Mutating a minibinder against a META domain-containing protein

The target was a META domain-containing protein from Pseudomonadota, possibly one domain of the full protein.

Target sequence: MQLLSASRGKEKLSEKPAAQVPDSPLRVTYWKLTRQGDAPVSVAERQREPHVILATSEARLSGNGGCNSLMGGYEADGDQLRFKGLAGTMMACAQGMAQETQFLQALETVRRDRLAGRQLDLLGADNAVVARFEAVALR

Starting binder, 82 residues: QNNSKYYYVTLFFPGDPERAISIRAKEKEAFIQAAKDIMQEHAKYFSEELSKEIAEVLKNAKPGEKISLKDAEKYLSSLIQN

A model of the two together, with the target as the first chain:
Amino acid sequence: MQLLSASRGKEKLSEKPAAQVPDSPLRVTYWKLTRQGDAPVSVAERQREPHVILATSEARLSGNGGCNSLMGGYEADGDQLRFKGLAGTMMACAQGMAQETQFLQALETVRRDRLAGRQLDLLGADNAVVARFEAVALR
Amino acid sequence: QNNSKYYYVTLFFPGDPERAISIRAKEKEAFIQAAKDIMQEHAKYFSEELSKEIAEVLKNAKPGEKISLKDAEKYLSSLIQN
Repeated sequence: MQLLSASRGKEKLSEKPAAQVPDSPLRVTYWKLTRQGDAPVSVAERQREPHVILATSEARLSGNGGCNSLMGGYEADGDQLRFKGLAGTMMACAQGMAQETQFLQALETVRRDRLAGRQLDLLGADNAVVARFEAVALR
Repeated sequence: QNNSKYYYVTLFFPGDPERAISIRAKEKEAFIQAAKDIMQEHAKYFSEELSKEIAEVLKNAKPGEKISLKDAEKYLSSLIQN
């Protein structure tokens, strides 16, 4: 009897098969903030909706916290995601400053992402959802 | 000391004295890169040479210190004009 360990080279099956129903891509998508932990998101009349965009070029993050622009870098590998080198502008607005501050602080805690259709969840180290976004379809 | 944990700069737009953008960041490299990003977004005001000079000034930044674009632009102008 031949005790030949069968070639298990086929265990290198496609670990990432082509998605049949693709989520919105993590990168180059306009991610509108819809929930911040358990807090509702409000947009003051003269402010931008809070959002982020992850560029493919140089792994840059851009966005707005409602009042101020934000920028930085990111590292993404599988479902692991970290924002690095966060910076922002320093304009004072009559409303939304607490929400913006909390948003920027939450981004610093992100360790994972989770995509589901047009929804993006950003998760902290304890897997709690710290921010939730919806992809905005830009025609 | 004010125990500020942030680097700060105010960039004044050349040729538009009423326009300025203030930036903060916790880390020096992020701070310099954010300033570069802002200047690149406004390349019509910030030439590549001016942007490099400003970035060099920011390398000497200290937390809590406010740095003005006018100082960097003034310095560059004084080097060009004797």

All structures and binding effects here are computed predictions that would need testing in the lab.

Round 1. R24K+A25G changed neighbours on the binder's second strand. R24 had a backbone hydrogen bond to target G88 and packed against target M90, while A25 rested on target A87. Predicted affinity fell, and the starting design remained the parent. K24 kept the arginine's contacts, but G25 only grazed target L86 and A87. Binder K26 gained a backbone bond to target L86, and binder E27 settled against target G85. Glycine removes a methyl group and loosens a strand, which may have outweighed those gains, though the lysine could share the blame.

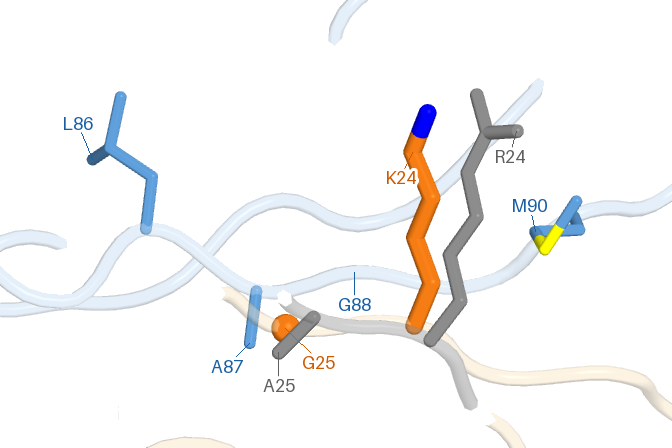
R24K+A25G near target L86, A87, G88 and M90, with old side chains in gray, new ones in orange and target residues in blue. Only one of the repeated predictions is pictured each time, with dashes for its possible hydrogen bonds; the text goes by what most predictions agree on, which may be fewer bonds.

Round 2. S22D+I23T altered the same strand. Binder S22 lay against target M90 and hydrogen-bonded to its backbone, and binder I23 just brushed target G88, T89 and M90. The pair ranked far worse than the parent. No reliable bound arrangement emerged. Aspartate is a poor strand former and an awkward partner for methionine, and threonine offers less hydrophobic bulk than isoleucine, so either could have been responsible.

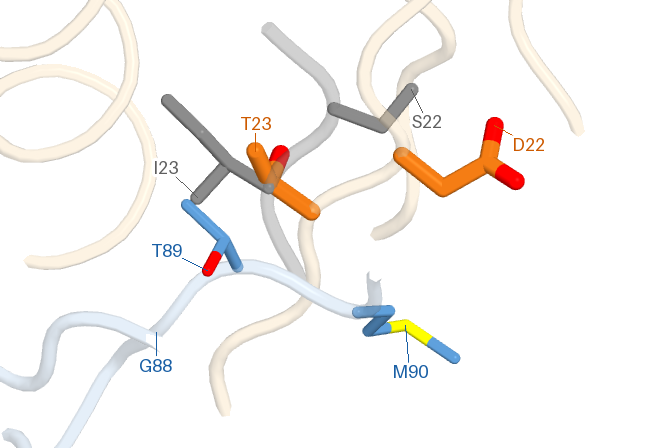
S22D+I23T beside target G88, T89 and M90.

Round 3. R24A+A30K replaced the binder arginine that touched target G88 and M90, along with an alanine in the first helix that sat on target G85. The variant was predicted to bind much worse. The model could not place it with confidence. Alanine cannot reach across M90 as arginine does, and lysine may have been too large for the close approach to G85.

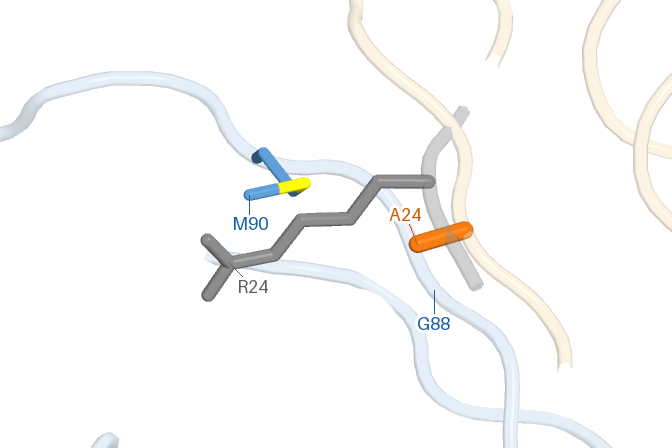
R24A with target G88 and M90.

Round 4. In I23K+K26R, the outgoing isoleucine had only skimmed target G88, T89 and M90, and the outgoing loop lysine had formed a salt bridge with target E108. Predicted affinity dropped sharply. The binding mode became uncertain. Since arginine preserves the positive charge, I23K was the likelier culprit, perhaps because it put a charge where the binder needed hydrophobic packing.

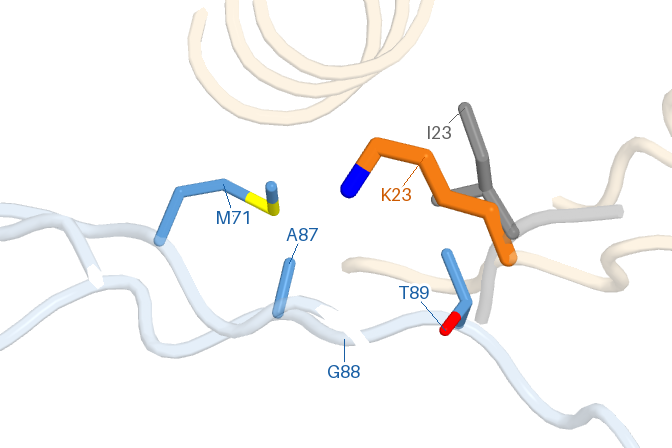
I23K among target M71, A87, G88 and T89.

Round 5. D37E+V57L made a conservative change in each of the binder's first two helices. D37 had a salt bridge with target R60, while V57 had no lasting target contact. The modelled interaction got stronger, and this variant became the parent. E37 kept the bridge, and L57 also stayed off the target. Glutamate's extra methylene may have eased the reach to R60. Both new residues also suit helices better than the old ones, so the gain could not be assigned to either alone.

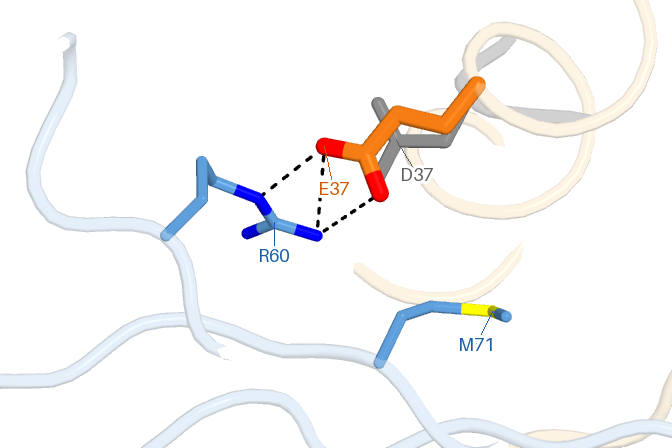
D37E with target R60 and M71.

Round 6. S22V+F31L came next. In this parent, binder S22 held target M90 only through its backbone bond, and F31, in the first helix, had no steady contact with the target. The pair ranked better, and both mutations were carried forward. V22 kept the bond and added packing against M90, while L31 remained out of contact. Valine favors strands and gives methionine a nonpolar surface to lie on, a plausible source of the gain, although L31 may have helped within the fold.

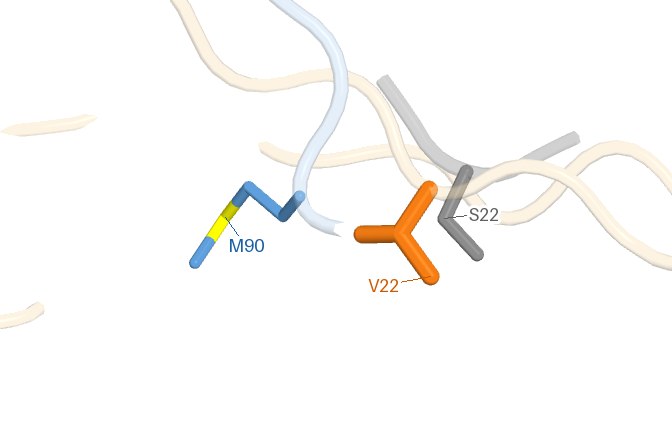
S22V next to target M90.

Round 7. I21Y+I23Q exchanged two isoleucines on the binder's second strand. I21 had packed against target T89, and I23 had lightly touched target G88 and T89. This design was predicted to bind far worse than the parent. It had no dependable docked structure. Alternate strand residues point the same way, so the pair probably replaced a compact hydrophobic patch with something bulkier and more polar.

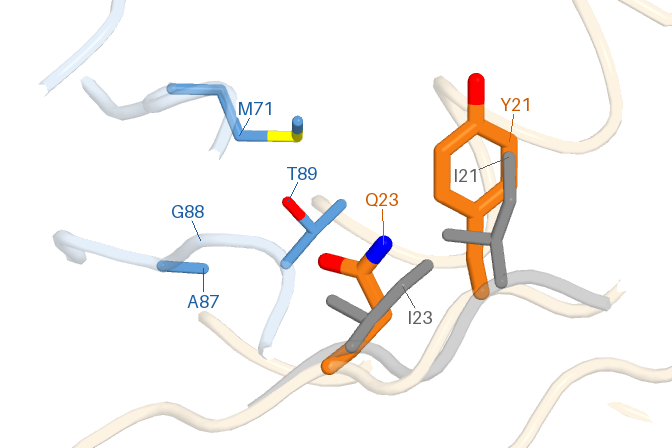
I21Y+I23Q facing target M71, A87, G88 and T89.

Round 8. Y8G+A30L removed a tyrosine on the binder's first strand that leaned on target M90, and enlarged the alanine over target G85. The modelled interaction got much weaker. No convincing complex was found. Glycine could have destabilized the binder's sheet, and leucine, like the lysine in round 3, may not have fitted against G85.

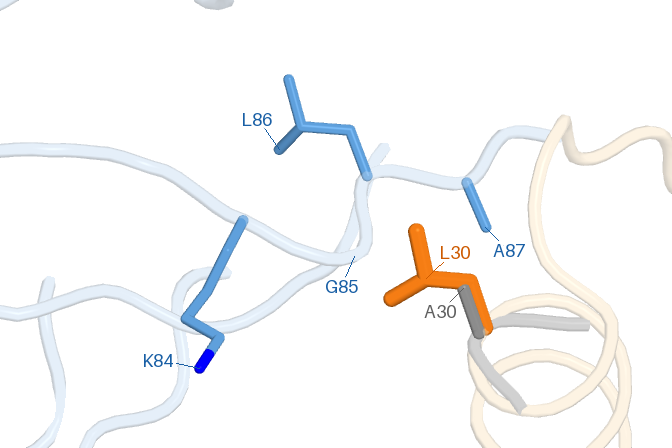
A30L near target K84, G85, L86 and A87, with the variant laid onto the earlier design's pose.

Round 9. Y8Q+I67L again replaced the binder tyrosine that packed on target M90, this time along with a loop isoleucine that made no regular target contact. Predicted affinity rose, making this the new parent. Q8 only grazed M90, and L67 stayed clear of the target. The contacts did not explain the improvement, but they showed that the model could do without an aromatic ring at binder position 8.

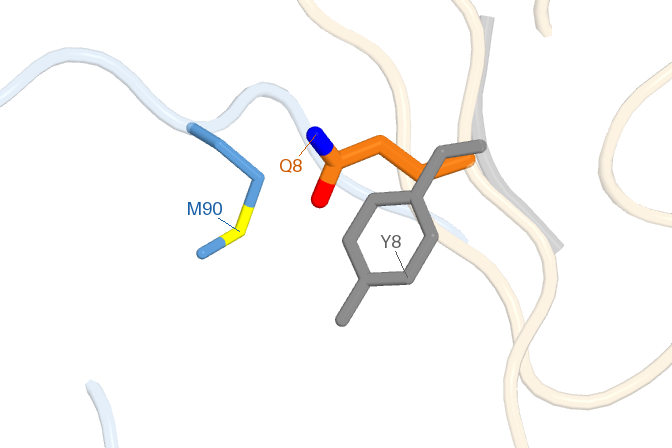
Y8Q beside target M90.

Round 10. I23T+R24V changed binder I23, now only brushing target G88, and binder R24, which bonded to that glycine's backbone and lay against target M90. The variant ranked far below the parent. Yet V24 kept both the bond and the packing, and T23 lightly touched target G88 and T89, so the contacts gave little explanation. Every polar replacement of I23 had come with a large predicted loss, suggesting that it supported the strand in a way its faint target contacts concealed.

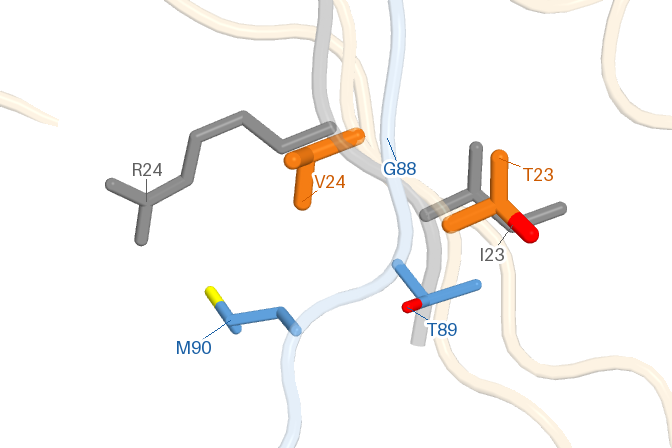
I23T+R24V alongside target G88, T89 and M90.

Round 11. N2S+R24H paired a change near the binder's N terminus, where N2 just reached target Q105, with another replacement of the arginine on target G88 and M90. Predicted binding was worse, so the parent stayed. S2 had no steady contact. H24 kept the backbone bond and packed against both G88 and M90. A short, mostly neutral ring may have been a poorer fit than the long, charged arginine, though the lost touch at Q105 could also have counted.

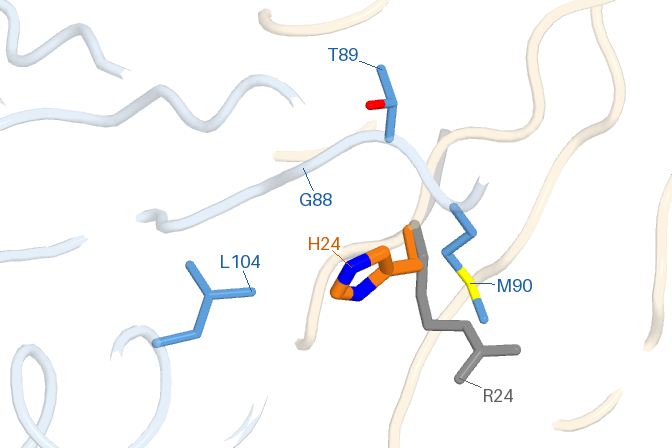
R24H with target G88, T89, M90 and L104.

Round 12. A30V+A34S changed alanines one turn apart in the binder's first helix, which rested on target G85 and M71 respectively. Predicted affinity fell steeply. The binder's position on the target was left unresolved. Valine adds branching at an apparently tight spot, serine puts a hydroxyl against a methionine, and both favor helices less than alanine does.

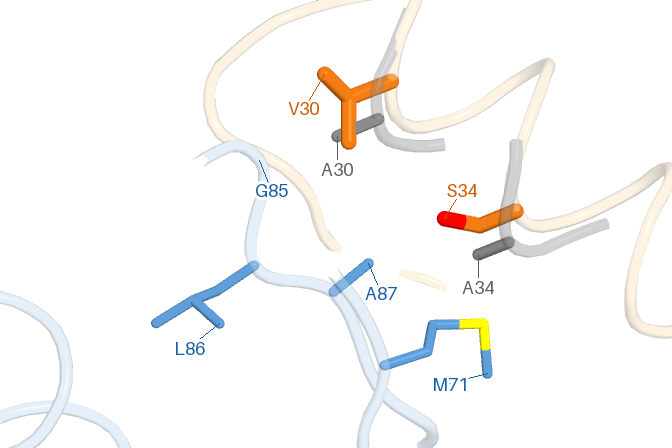
A30V+A34S opposite target M71, G85, L86 and A87.

Round 13. V22A+E37K shortened the binder valine that bonded to and packed against target M90, and reversed the charge of the glutamate bridging to target R60. It ranked worse than the parent. A22 kept both kinds of contact, but K37 lost the bridge and lay against target M71. New packing of binder Q8 on target M90 and binder I23 on target T89 did not make up the difference. Placing a positive charge near R60 was a likely cost, possibly compounded by the smaller residue at 22.

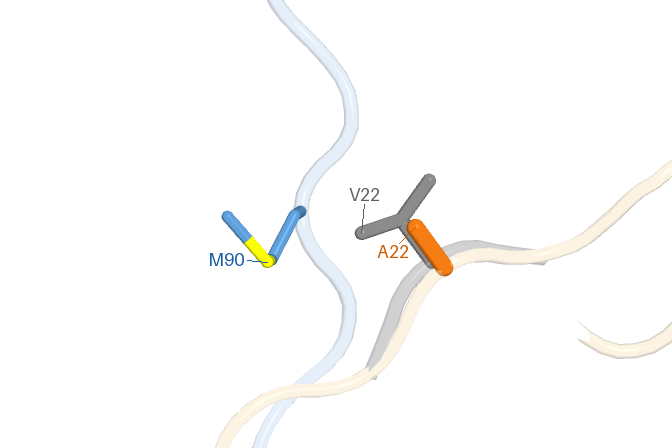
V22A against target M90.

Round 14. V22S+E37D returned the binder's valine on target M90 and its glutamate on target R60 to their starting identities. The modelled interaction weakened. S22 kept the backbone bond but lost the packing, although binder Q8 now packed against M90. D37 still formed the salt bridge. The result supported the idea that V22, E37 or both had contributed to the earlier gains.

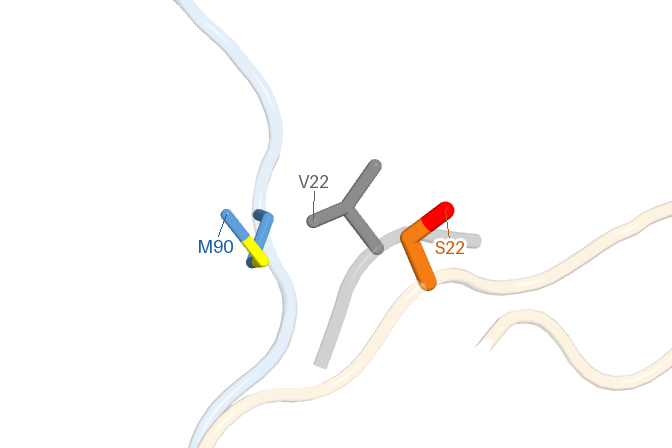
V22S next to target M90.

Round 15. A30P+I38F involved the binder alanine on target G85 and an isoleucine further along the helix that skimmed target M71 and T89. The pair was predicted to bind much worse. P30 still sat on G85, F38 had no stable target contact, and binder I21 gained packing against target M91. Proline lacks the backbone NH used in helical hydrogen bonding and may have distorted this segment, while phenylalanine could have disturbed the binder's own packing.

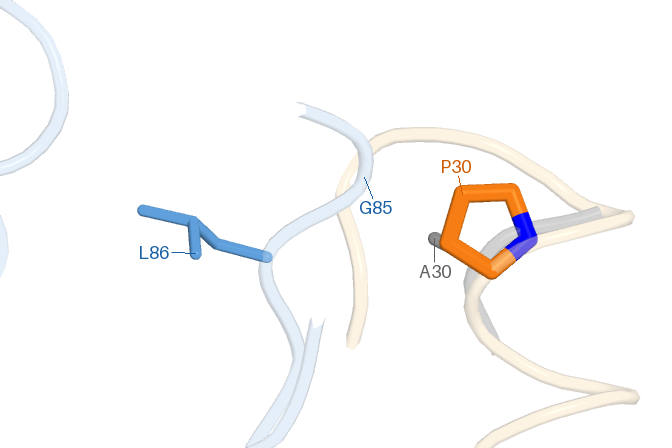
A30P by target G85 and L86.

Round 16. V22A+A55L trimmed the binder valine on target M90 and enlarged an alanine in the second helix that had no steady target contact. Predicted affinity went down. A22 retained the backbone bond but this time lost its packing, while binder Q8 again moved against M90. L55 remained off the interface. This pointed to the value of valine's hydrophobic bulk, though an indirect effect of L55 could not be excluded.

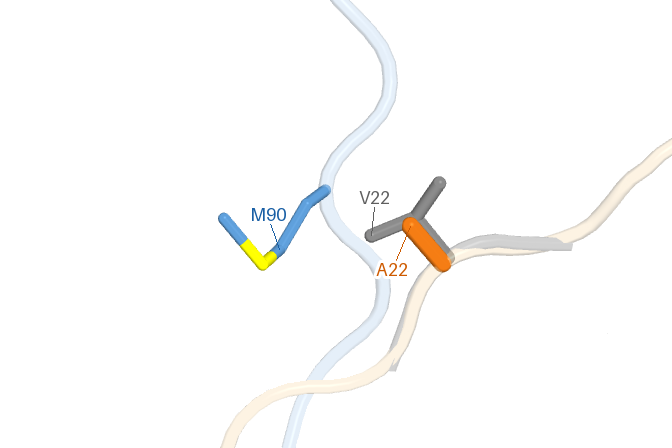
V22A with target M90.

Round 17. Q8Y+E37D restored two starting residues, replacing the binder glutamine that grazed target M90 and the glutamate paired with target R60. The variant ranked below the parent. Y8 packed against M90 again and D37 kept the bridge, so added contact did not bring a better prediction. As in round 14, the loss was consistent with a preference for glutamate's reach or helix propensity, but the tyrosine might also have cost something.

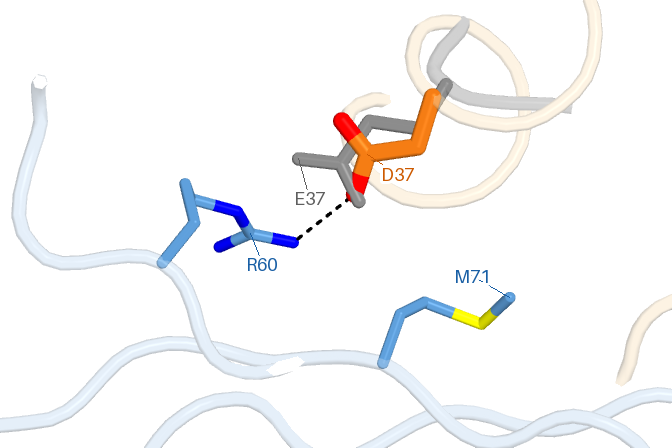
E37D with target R60 and M71.

Round 18. Q1L+E27T changed binder loop residues at the fringe of the interface, where Q1 lightly touched target Q105 and E27 lightly touched target G85. The modelled interaction got weaker. Neither replacement kept a steady target contact. Those faint contacts may have helped, or the original polar residues may have suited the loops better, but the structures offered no firm explanation.

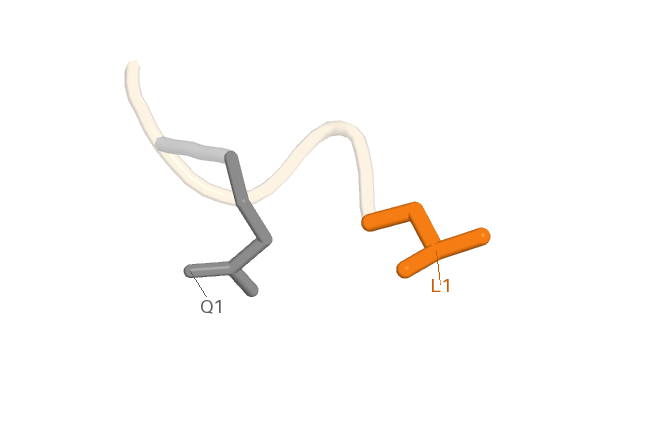
Q1L, with the old binder laid onto the new pose and no target residue close enough to be drawn.

Round 19. V22I+R24M changed the binder residues that packed against target M90 and made backbone bonds to target M90 and G88 respectively. The design was predicted to bind worse than the parent. I22 and M24 preserved all of those contacts, leaving the loss unexplained. Isoleucine may have been slightly too large, or something particular to arginine may have been missed, as every variant lacking R24 had ranked lower.

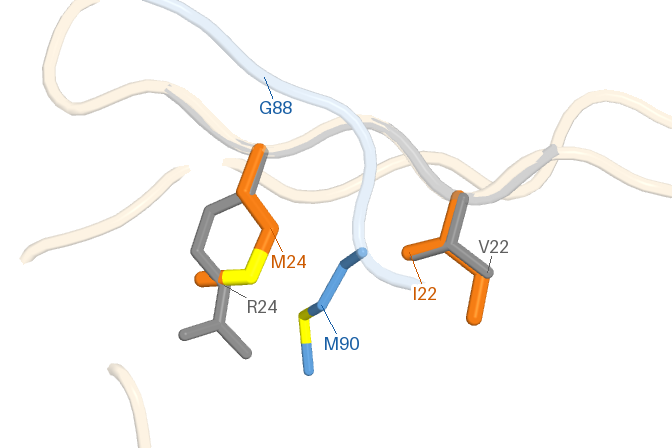
V22I+R24M beside target G88 and M90.

The best design overall came from round 9 and carried Y8Q+S22V+F31L+D37E+V57L+I67L. It ranked far better than the start and had a confidently predicted interface.

Final binder: QNNSKYYQVTLFFPGDPERAIVIRAKEKEALIQAAKEIMQEHAKYFSEELSKEIAELLKNAKPGEKLSLKDAEKYLSSLIQN

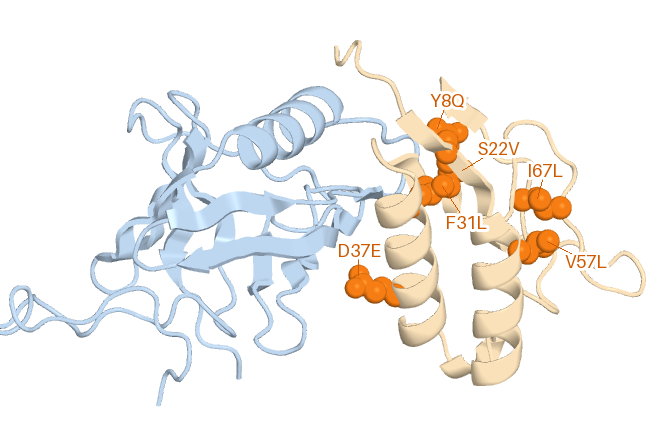
The final complex, with the target in pale blue, the binder in pale orange and side chains that differ from the start as orange spheres.

For this target, the predictions favored a binder strand running along target A87 to M90, held by backbone bonds from binder position 22 to M90 and from position 24 to G88. On that strand they favored valine at 22 and arginine at 24, both lying against target M90, with isoleucine at 21 on target T89 and alanine at 25 on target A87. Isoleucine was also preferred at 23 despite its slight target contact. Binder position 8 did not need to be aromatic, and the best design had glutamine there.

In the binder's first helix, the predictions favored small alanines at 30 and 34, against target G85 and M71, and glutamate at 37 to pair with target R60, which binder Q33 also packed against. Lysine at binder 26 supplied the salt bridge to target E108.

The clearest things to avoid were polar or charged residues at binder 23 and anything larger than alanine, including proline, at 30, since every such variant ranked far worse. The predictions also argued against replacing binder R24, shrinking V22 or putting a positive charge at 37. Because all mutations were tried in pairs, these preferences are inferences, firmest where the same pattern recurred with different partner mutations.